Mutating a minibinder against an Acidovorax DUF6869 protein

The target is a DUF6869 domain-containing protein from an unclassified Acidovorax, possibly a single domain of it. Its binding site spans several helices and loops, mixing exposed tryptophans with acidic side chains. All structures and binding effects here are computed rather than measured.

Target sequence: MIDRSPSEIAEEWLNAWRQSNTPATGPGVGDSILDWELPRDFPELAWTCILLILEQIGRPDEDRRFAVLAAGPLEDLMDLHGEAFIDRAVKEAQRDPRFALLLGGVWRSEIAEPVWERMGAVAKRGW

Starting binder: MSEEYEKLRHLLKMYVRYLLFRFLGKNLSEEKKEKIKKIAMEEIKEYVKEAKKEYEELGEDERSLALEYADRIIEEILEKVN

Predicted structure:
């Protein structure tokens, strides 16, 4: 049982990936549960945290954490639980252009073909 | 693969994507962006094998090792794209 709220987890992740000094002070995998445990074991919580984090990123083109959010938590979630989340991801991409852009930052990796095709139909490229 | 190996691969992936952020901006054609992504995916696979050996043999910190290899991957991408 995760005893931290989605907002607390989101804040912890944003702080872990802050670009305050140098890349050498960046987090390891174990420094945020969103970067390993949540997409694997608590995918509903991971989904909520991803949306909260996206809401906090003001300018995607100015915040490298936008790229990390796509490459780490979102990519992991779609890779491991894509069938369960693809409908929601499509709906969210249609509602929010910033989520469509985020989804465009996910690379195929091992995502199942039907999920990948539907992601491609709504993802916004540009990066 | 061991959990340690998968975590190193995951960290390397995130660092490469973090560092590539500025290079995948609007100043590149879509064709060049796709070339960069393909190269990055292949280089991550190759460097994870090397990094695993160094981690096991030298006992280096996984974060430092992932960052070192991420820098090398970026340099190689720039050479191959140009």
């Amino acid at each position: 049982m995760i005893d931290r709220s989605p907002s607390e987890i989101a804040e912890e992740w944003l702080n872990a990936w802050r670009q305050s000094n140098t890349p050498a002070t960046g987090p390891g995998v174990g420094d945020s549960i969103l970067d390993w445990e949540l997409p694997r074991d608590f995918p509903e919580l991971a989904w909520t945290c991803i949306l909260l984090i996206l809401e906090q990123i003001g300018r995607p083109d100015e915040d490298r954490r936008f790229a990390v959010l796509a490459a780490g938590p979102l990519e992991d979630l779609m890779d491991l639980h894509g069938e369960a989340f693809i409908d929601r991801a499509v709906k969210e991409a249609q509602r929010d252009p910033r989520f469509a852009l985020l989804l465009g930052g996910v690379w195929r990796s091992e995502i199942a073909e039907p999920v990948w095709e539907r992601m491609g139909a709504v993802a916004k490229r540009g990066w | 693969m061991s959990e340690e190996y998968e975590k190193l691969r995951h960290l390397l992936k995130m660092y490469v994507r973090y560092l590539l952020f500025r290079f995948l901006g609007k100043n590149l054609s879509e064709e060049k962006k796709e070339k960069i992504k393909k190269i990055a995916m292949e280089e991550i696979k190759e460097y994870v094998k090397e990094a695993k050996k160094e981690y096991e043999e030298l006992g280096e910190d996984e974060r430092s090792l992932a960052l070192e290899y991420a820098d090398r991957i970026i340099e190689e991408i720039l050479e191959k794209v140009n």

The binder is an 82-residue, three-helix protein. Its first helix runs from the target's Trp36, past Trp17, Glu75 and Asp76, to the loop around Asp61. Its second helix meets the target's Trp107 and C-terminal residues. Each design is compared with the reference, the best binder so far, and every mutation is in the binder.

The first design is Glu30Gln, whose predicted affinity comes out about even with the starting binder's. Either side chain, in helix 2, only grazes the target's Gly126, so the charge probably has little to act on. The reference stays.

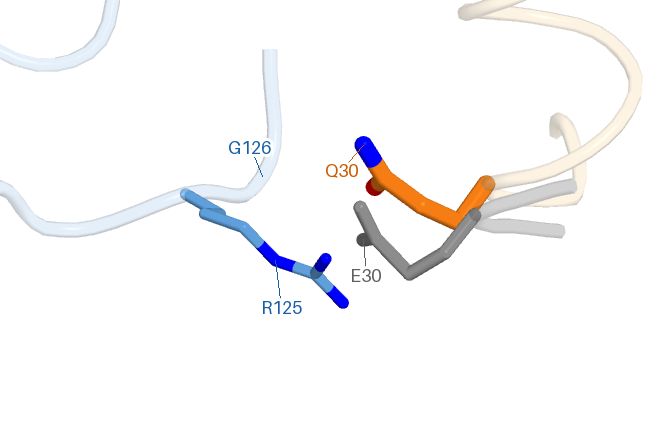
Glu30Gln near target Arg125 and Gly126, with the old side chain gray, the new one orange and target residues blue. Each close-up shows one of several predicted models, with close polar atoms joined by dashes; only those that persist from model to model count as bonds in the text.

Next is Gly25Thr, and modelled binding improves. The glycine, at the end of helix 1, brushes the target's Gly126, whereas the threonine brushes Asp61. The binder's neighboring Leu24 also comes to rest on target Trp127. Such light contacts suggest an indirect benefit, perhaps from restraining a flexible backbone. This becomes the reference.

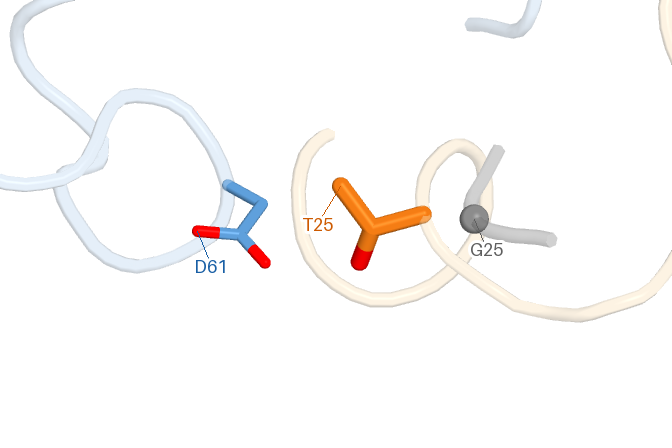
Gly25Thr with target Asp61.

By the model's reckoning, Tyr47Phe with Lys52Leu makes a weaker binder. Neither helix 2 position holds a lasting target contact, before or after, yet the pose moves. The binder's Tyr15 leaves target Trp17 and Val29, while its Leu11 reaches Trp17 and its Lys7 pairs with target Glu37. The contacts do not explain the movement, and both mutations are dropped.

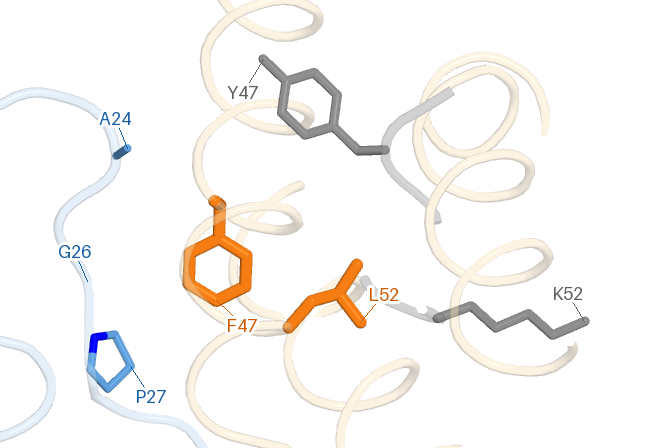
Tyr47Phe and Lys52Leu, with the old binder laid onto the new pose, and target Ala24, Gly26 and Pro27.

The predicted effect of Lys13Arg with Lys33Glu is much weaker binding. In helix 1, Lys13 hydrogen-bonds to the backbone of target Ala71 and forms salt bridges with Glu75 and Asp76; the arginine keeps only Glu75. In helix 2, Glu33 loses the lysine's hydrogen bond to the target's Gly126 backbone, and the binder's Lys37 lets go of the Trp127 backbone. Either mutation could be responsible, and neither is kept.

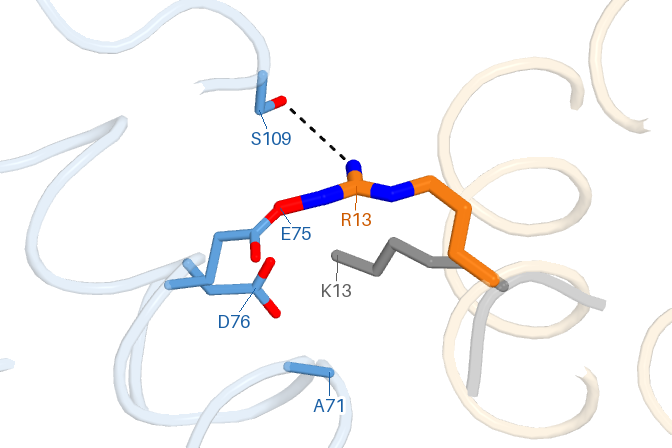
Lys13Arg with target Ala71, Glu75 and Asp76.

His10Asp with Arg17Glu is predicted to weaken binding severely, and the binder can no longer be placed reliably. In the reference, His10 hydrogen-bonds to target Asp76 and the Asp35 backbone, while Arg17 pairs with Glu75, lies against Trp107 and bonds to the Gly105 backbone. Both mutations put carboxylates opposite acidic residues, so repulsion is a plausible cause. The pair is discarded.

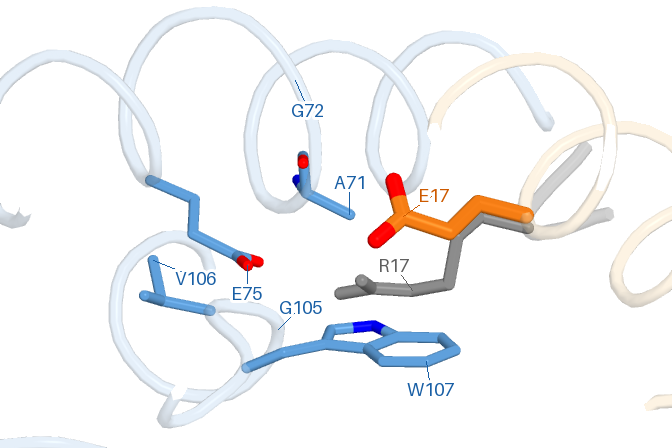
Arg17Glu with target Glu75, Gly105 and Trp107.

With His10Thr and Lys13Arg, the binder is expected to grip the target better. Thr10 gives up the histidine's hydrogen bonds, but stays against target Trp36 and bonds to Arg40. Arg13 now preserves the lysine's interactions with Ala71, Glu75 and Asp76 and adds close packing against Ala71 and Glu75. The smaller threonine may leave room for the broad guanidinium a helical turn away, though neither mutation is isolated. Both enter the reference, despite the binder's Leu24 losing its contact with target Trp127.

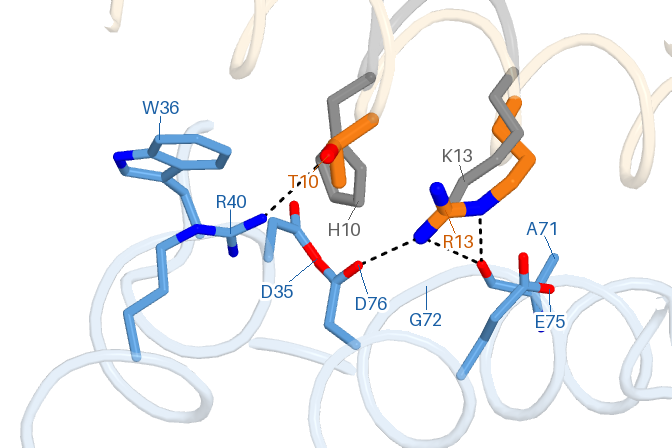
His10Thr and Lys13Arg with target Trp36, Arg40, Glu75 and Asp76.

The computed affinity of Met14Gln with Phe21Trp falls behind the reference. Gln14 keeps the methionine's place against target Trp17, Val68 and Gly72, and hydrogen-bonds to Asp35. Trp21, like the phenylalanine, covers the target from Asp61 to Arg64, adding Ala67 and a hydrogen bond to the Pro60 backbone. The binder's Arg13 loses its packing against target Ala71. The new polar contacts may not repay the cost of shedding water, and the reference stands.

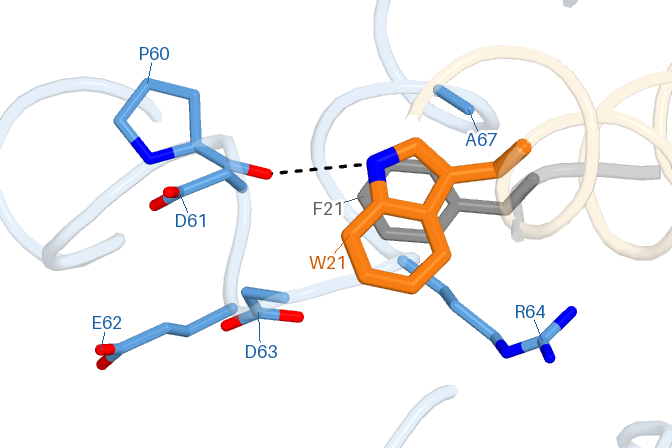
Phe21Trp with target Pro60 to Arg64 and Ala67.

For Arg9Glu with Leu11Met, predicted binding is essentially unchanged. The original helix 1 residues only skim target Glu110 and Asp35, respectively, and their replacements make no persistent contact. The binder's Lys45 picks up a salt bridge with Glu110, possibly offsetting any loss. Neither mutation is carried forward.

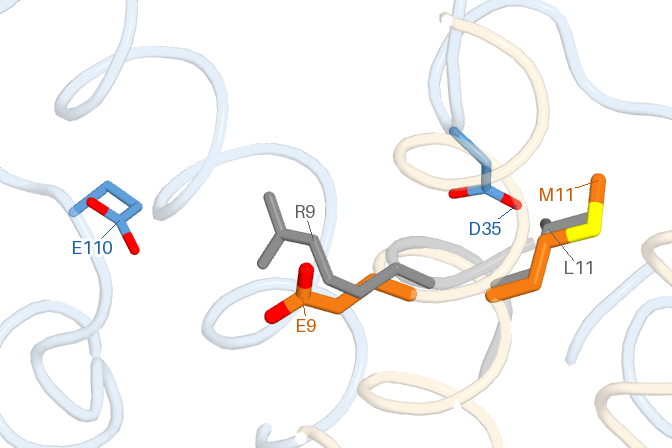
Arg9Glu and Leu11Met with target Asp35 and Glu110.

Lys37Ala gives a far weaker binder in the model. The lysine lies against target Trp107 and hydrogen-bonds to the Trp127 backbone. Alanine still touches Trp107, but has neither the reach nor the amino group for that bond. In helix 1, Tyr18 also loses a backbone hydrogen bond to target Arg64. This lone mutation suggests that the long, basic side chain helps seat the whole binder, and Lys37 stays.

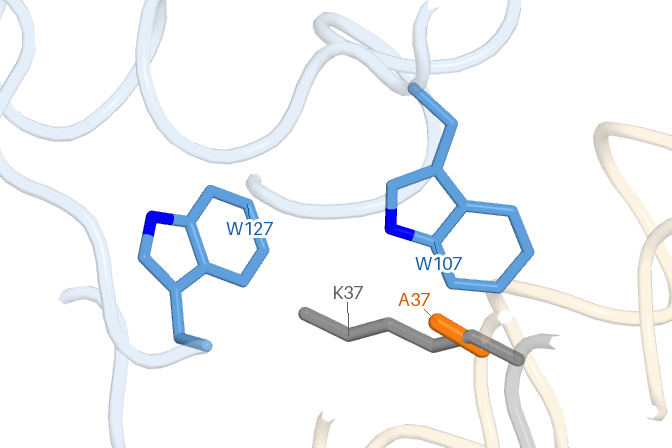
Lys37Ala with target Trp107 and Trp127.

The expected effect of Phe21Trp alone is weaker binding. The indole again retains the phenylalanine's target contacts and adds Pro60 and Ala67, so the contacts do not explain the decline. The larger ring may simply fit this loop less comfortably. It could also account for the earlier loss alongside Met14Gln. Phe21 is retained.

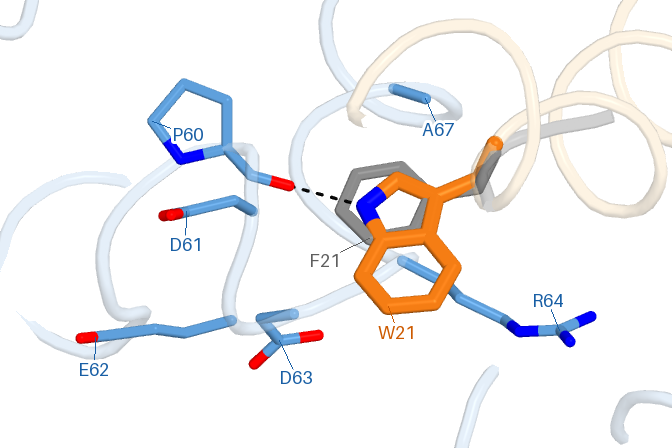
Phe21Trp with target Pro60 to Arg64 and Ala67.

Val16Ala with Phe21Trp is calculated to weaken binding. Position 16 has no sustained target contact as either residue. Trp21 still bonds to the target's Pro60 backbone, while the binder's Tyr18 loses its bond to target Arg64. Trimming the valine does not appear to rescue the tryptophan, and the reference holds.

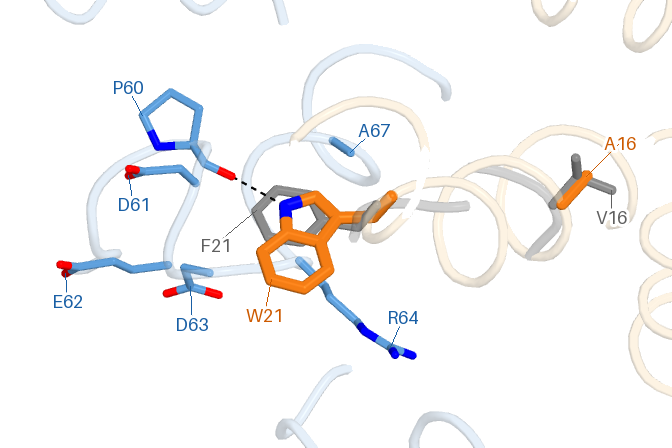
Val16Ala and Phe21Trp with target Pro60 to Arg64 and Ala67.

With Phe21Leu and Lys33Glu, the modelled grip is far worse, and no trustworthy placement emerges. Leucine removes the flat ring that covers target Asp61 to Arg64, and glutamate cannot donate the lysine's hydrogen bond to Gly126. Lys33Glu has now accompanied a large loss twice, which makes it suspect, although it is never tested alone. Both are set aside.

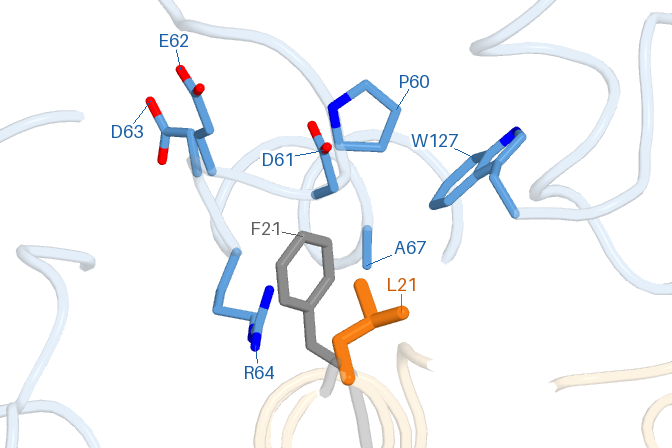
Phe21Leu with target Pro60 to Arg64, Ala67 and Trp127.

The predicted affinity of Glu6Gln with Arg22Pro comes out ahead. Gln6 rests on target Trp36 as the glutamate does. Arg22 presses its positive charge close to the target's Arg64, whereas proline scarcely reaches it, and the binder's Tyr15 regains target Val29. Relief of repulsion is an attractive explanation, since proline is normally awkward in a helix, but the credit cannot be divided. The pair joins the reference.

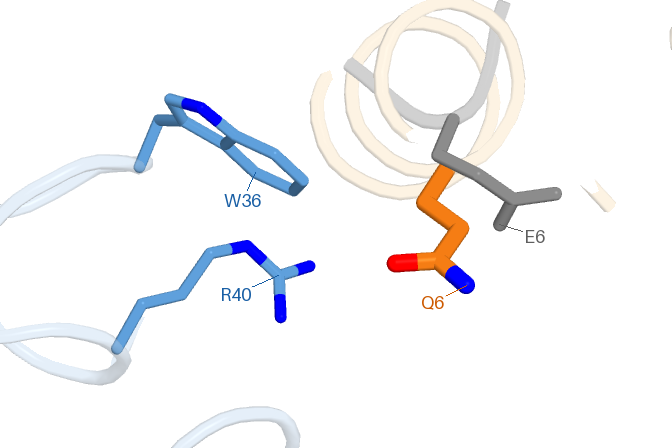
Glu6Gln with target Trp36 and Arg40.

With Pro22Phe and Arg63His, computed binding is impaired. Phe22 gains contact with target Glu62 and Arg64. In helix 3, however, Arg63 bonds to the target's Gly30 backbone and forms a salt bridge with Asp31, and the shorter, largely neutral histidine manages only a hydrogen bond to Asp31. The lost ion pair may be the cost, though the phenylalanine could contribute. Neither is adopted.

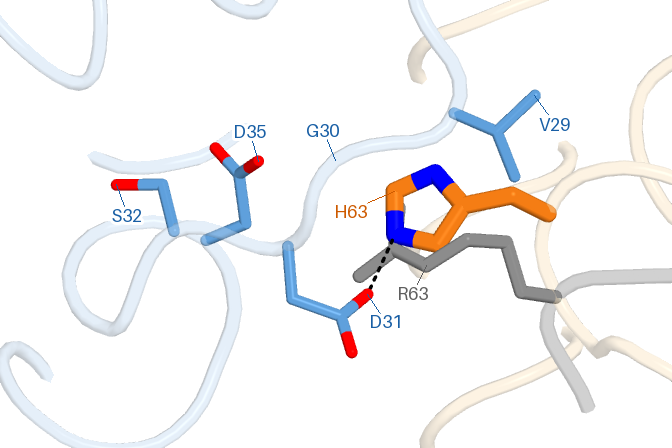
Arg63His with target Gly30 and Asp31.

By the model's estimate, Met14Gln with Lys32Glu binds about as well as the reference. Gln14 again keeps the methionine's neighbors and hydrogen-bonds to target Asp35, while position 32 stays clear of the target. The binder shifts: its Tyr15 trades target Val29 for Ala24 and Thr25, and its Arg17 and Lys37 slip off target Trp107. Gains and losses seem to cancel, leaving the reference in place.

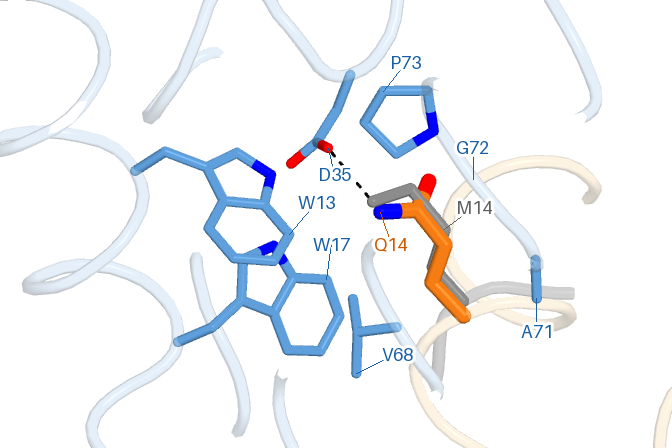
Met14Gln with target Trp17, Asp35, Val68 and Gly72.

On this reference, the predicted effect of Phe21Trp is weaker binding. The tryptophan bonds to the target's Pro60 backbone and reaches Ala67, but loses the phenylalanine's contacts with Glu62 and Asp63. That is consistent with a poorer fit, and Phe21 remains.

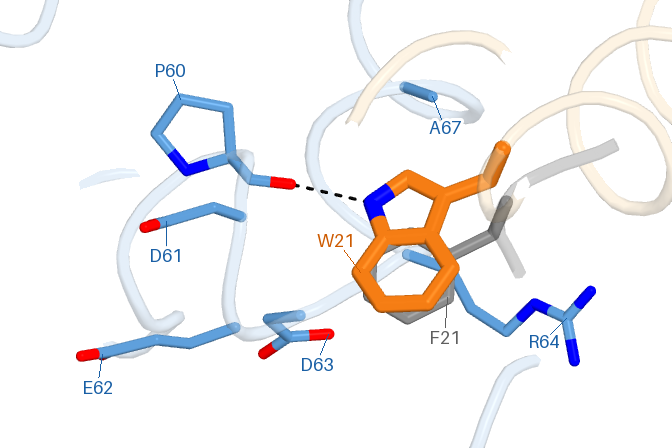
Phe21Trp with target Pro60 to Arg64 and Ala67.

The best design overall carries Glu6Gln, His10Thr, Lys13Arg, Arg22Pro and Gly25Thr, all in helix 1. It is predicted to bind far better than the starting binder, and its interface is modelled with confidence.

Final binder: MSEEYQKLRTLLRMYVRYLLFPFLTKNLSEEKKEKIKKIAMEEIKEYVKEAKKEYEELGEDERSLALEYADRIIEEILEKVN

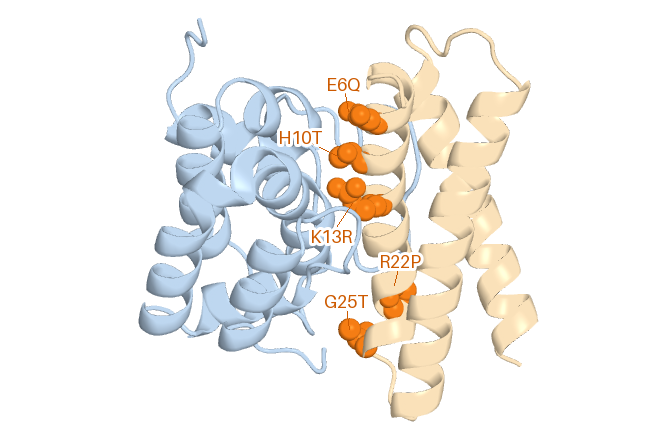
The final complex, with the target pale blue, the binder pale orange and side chains that differ from the start as orange spheres.

The predictions favor a first helix that offers basic side chains to the acidic center of the site and nonpolar surface to its tryptophans. Binder Arg13 pairs with target Glu75 and Asp76, supported by a small, polar Thr10 that ends up bonded to Asp76. Binder Met14, Tyr15 and Tyr18 cover target Trp17, with glutamine apparently tolerated at 14, and Arg17 reaches Trp107 and the Gly105 backbone. Position 21 does best as phenylalanine, and threonine is preferred to glycine at 25. In helix 2, the long lysine at 37 is favored beside target Trp107, even though its bond to Trp127 is not seen in the final model. In helix 3, Arg63 suits target Asp31.

The predictions argue most directly against tryptophan at binder position 21 and alanine at 37. On the weaker evidence of paired mutations, they also disfavor acidic residues at 10, 17 and 33, and a positive charge at 22 facing the target's Arg64.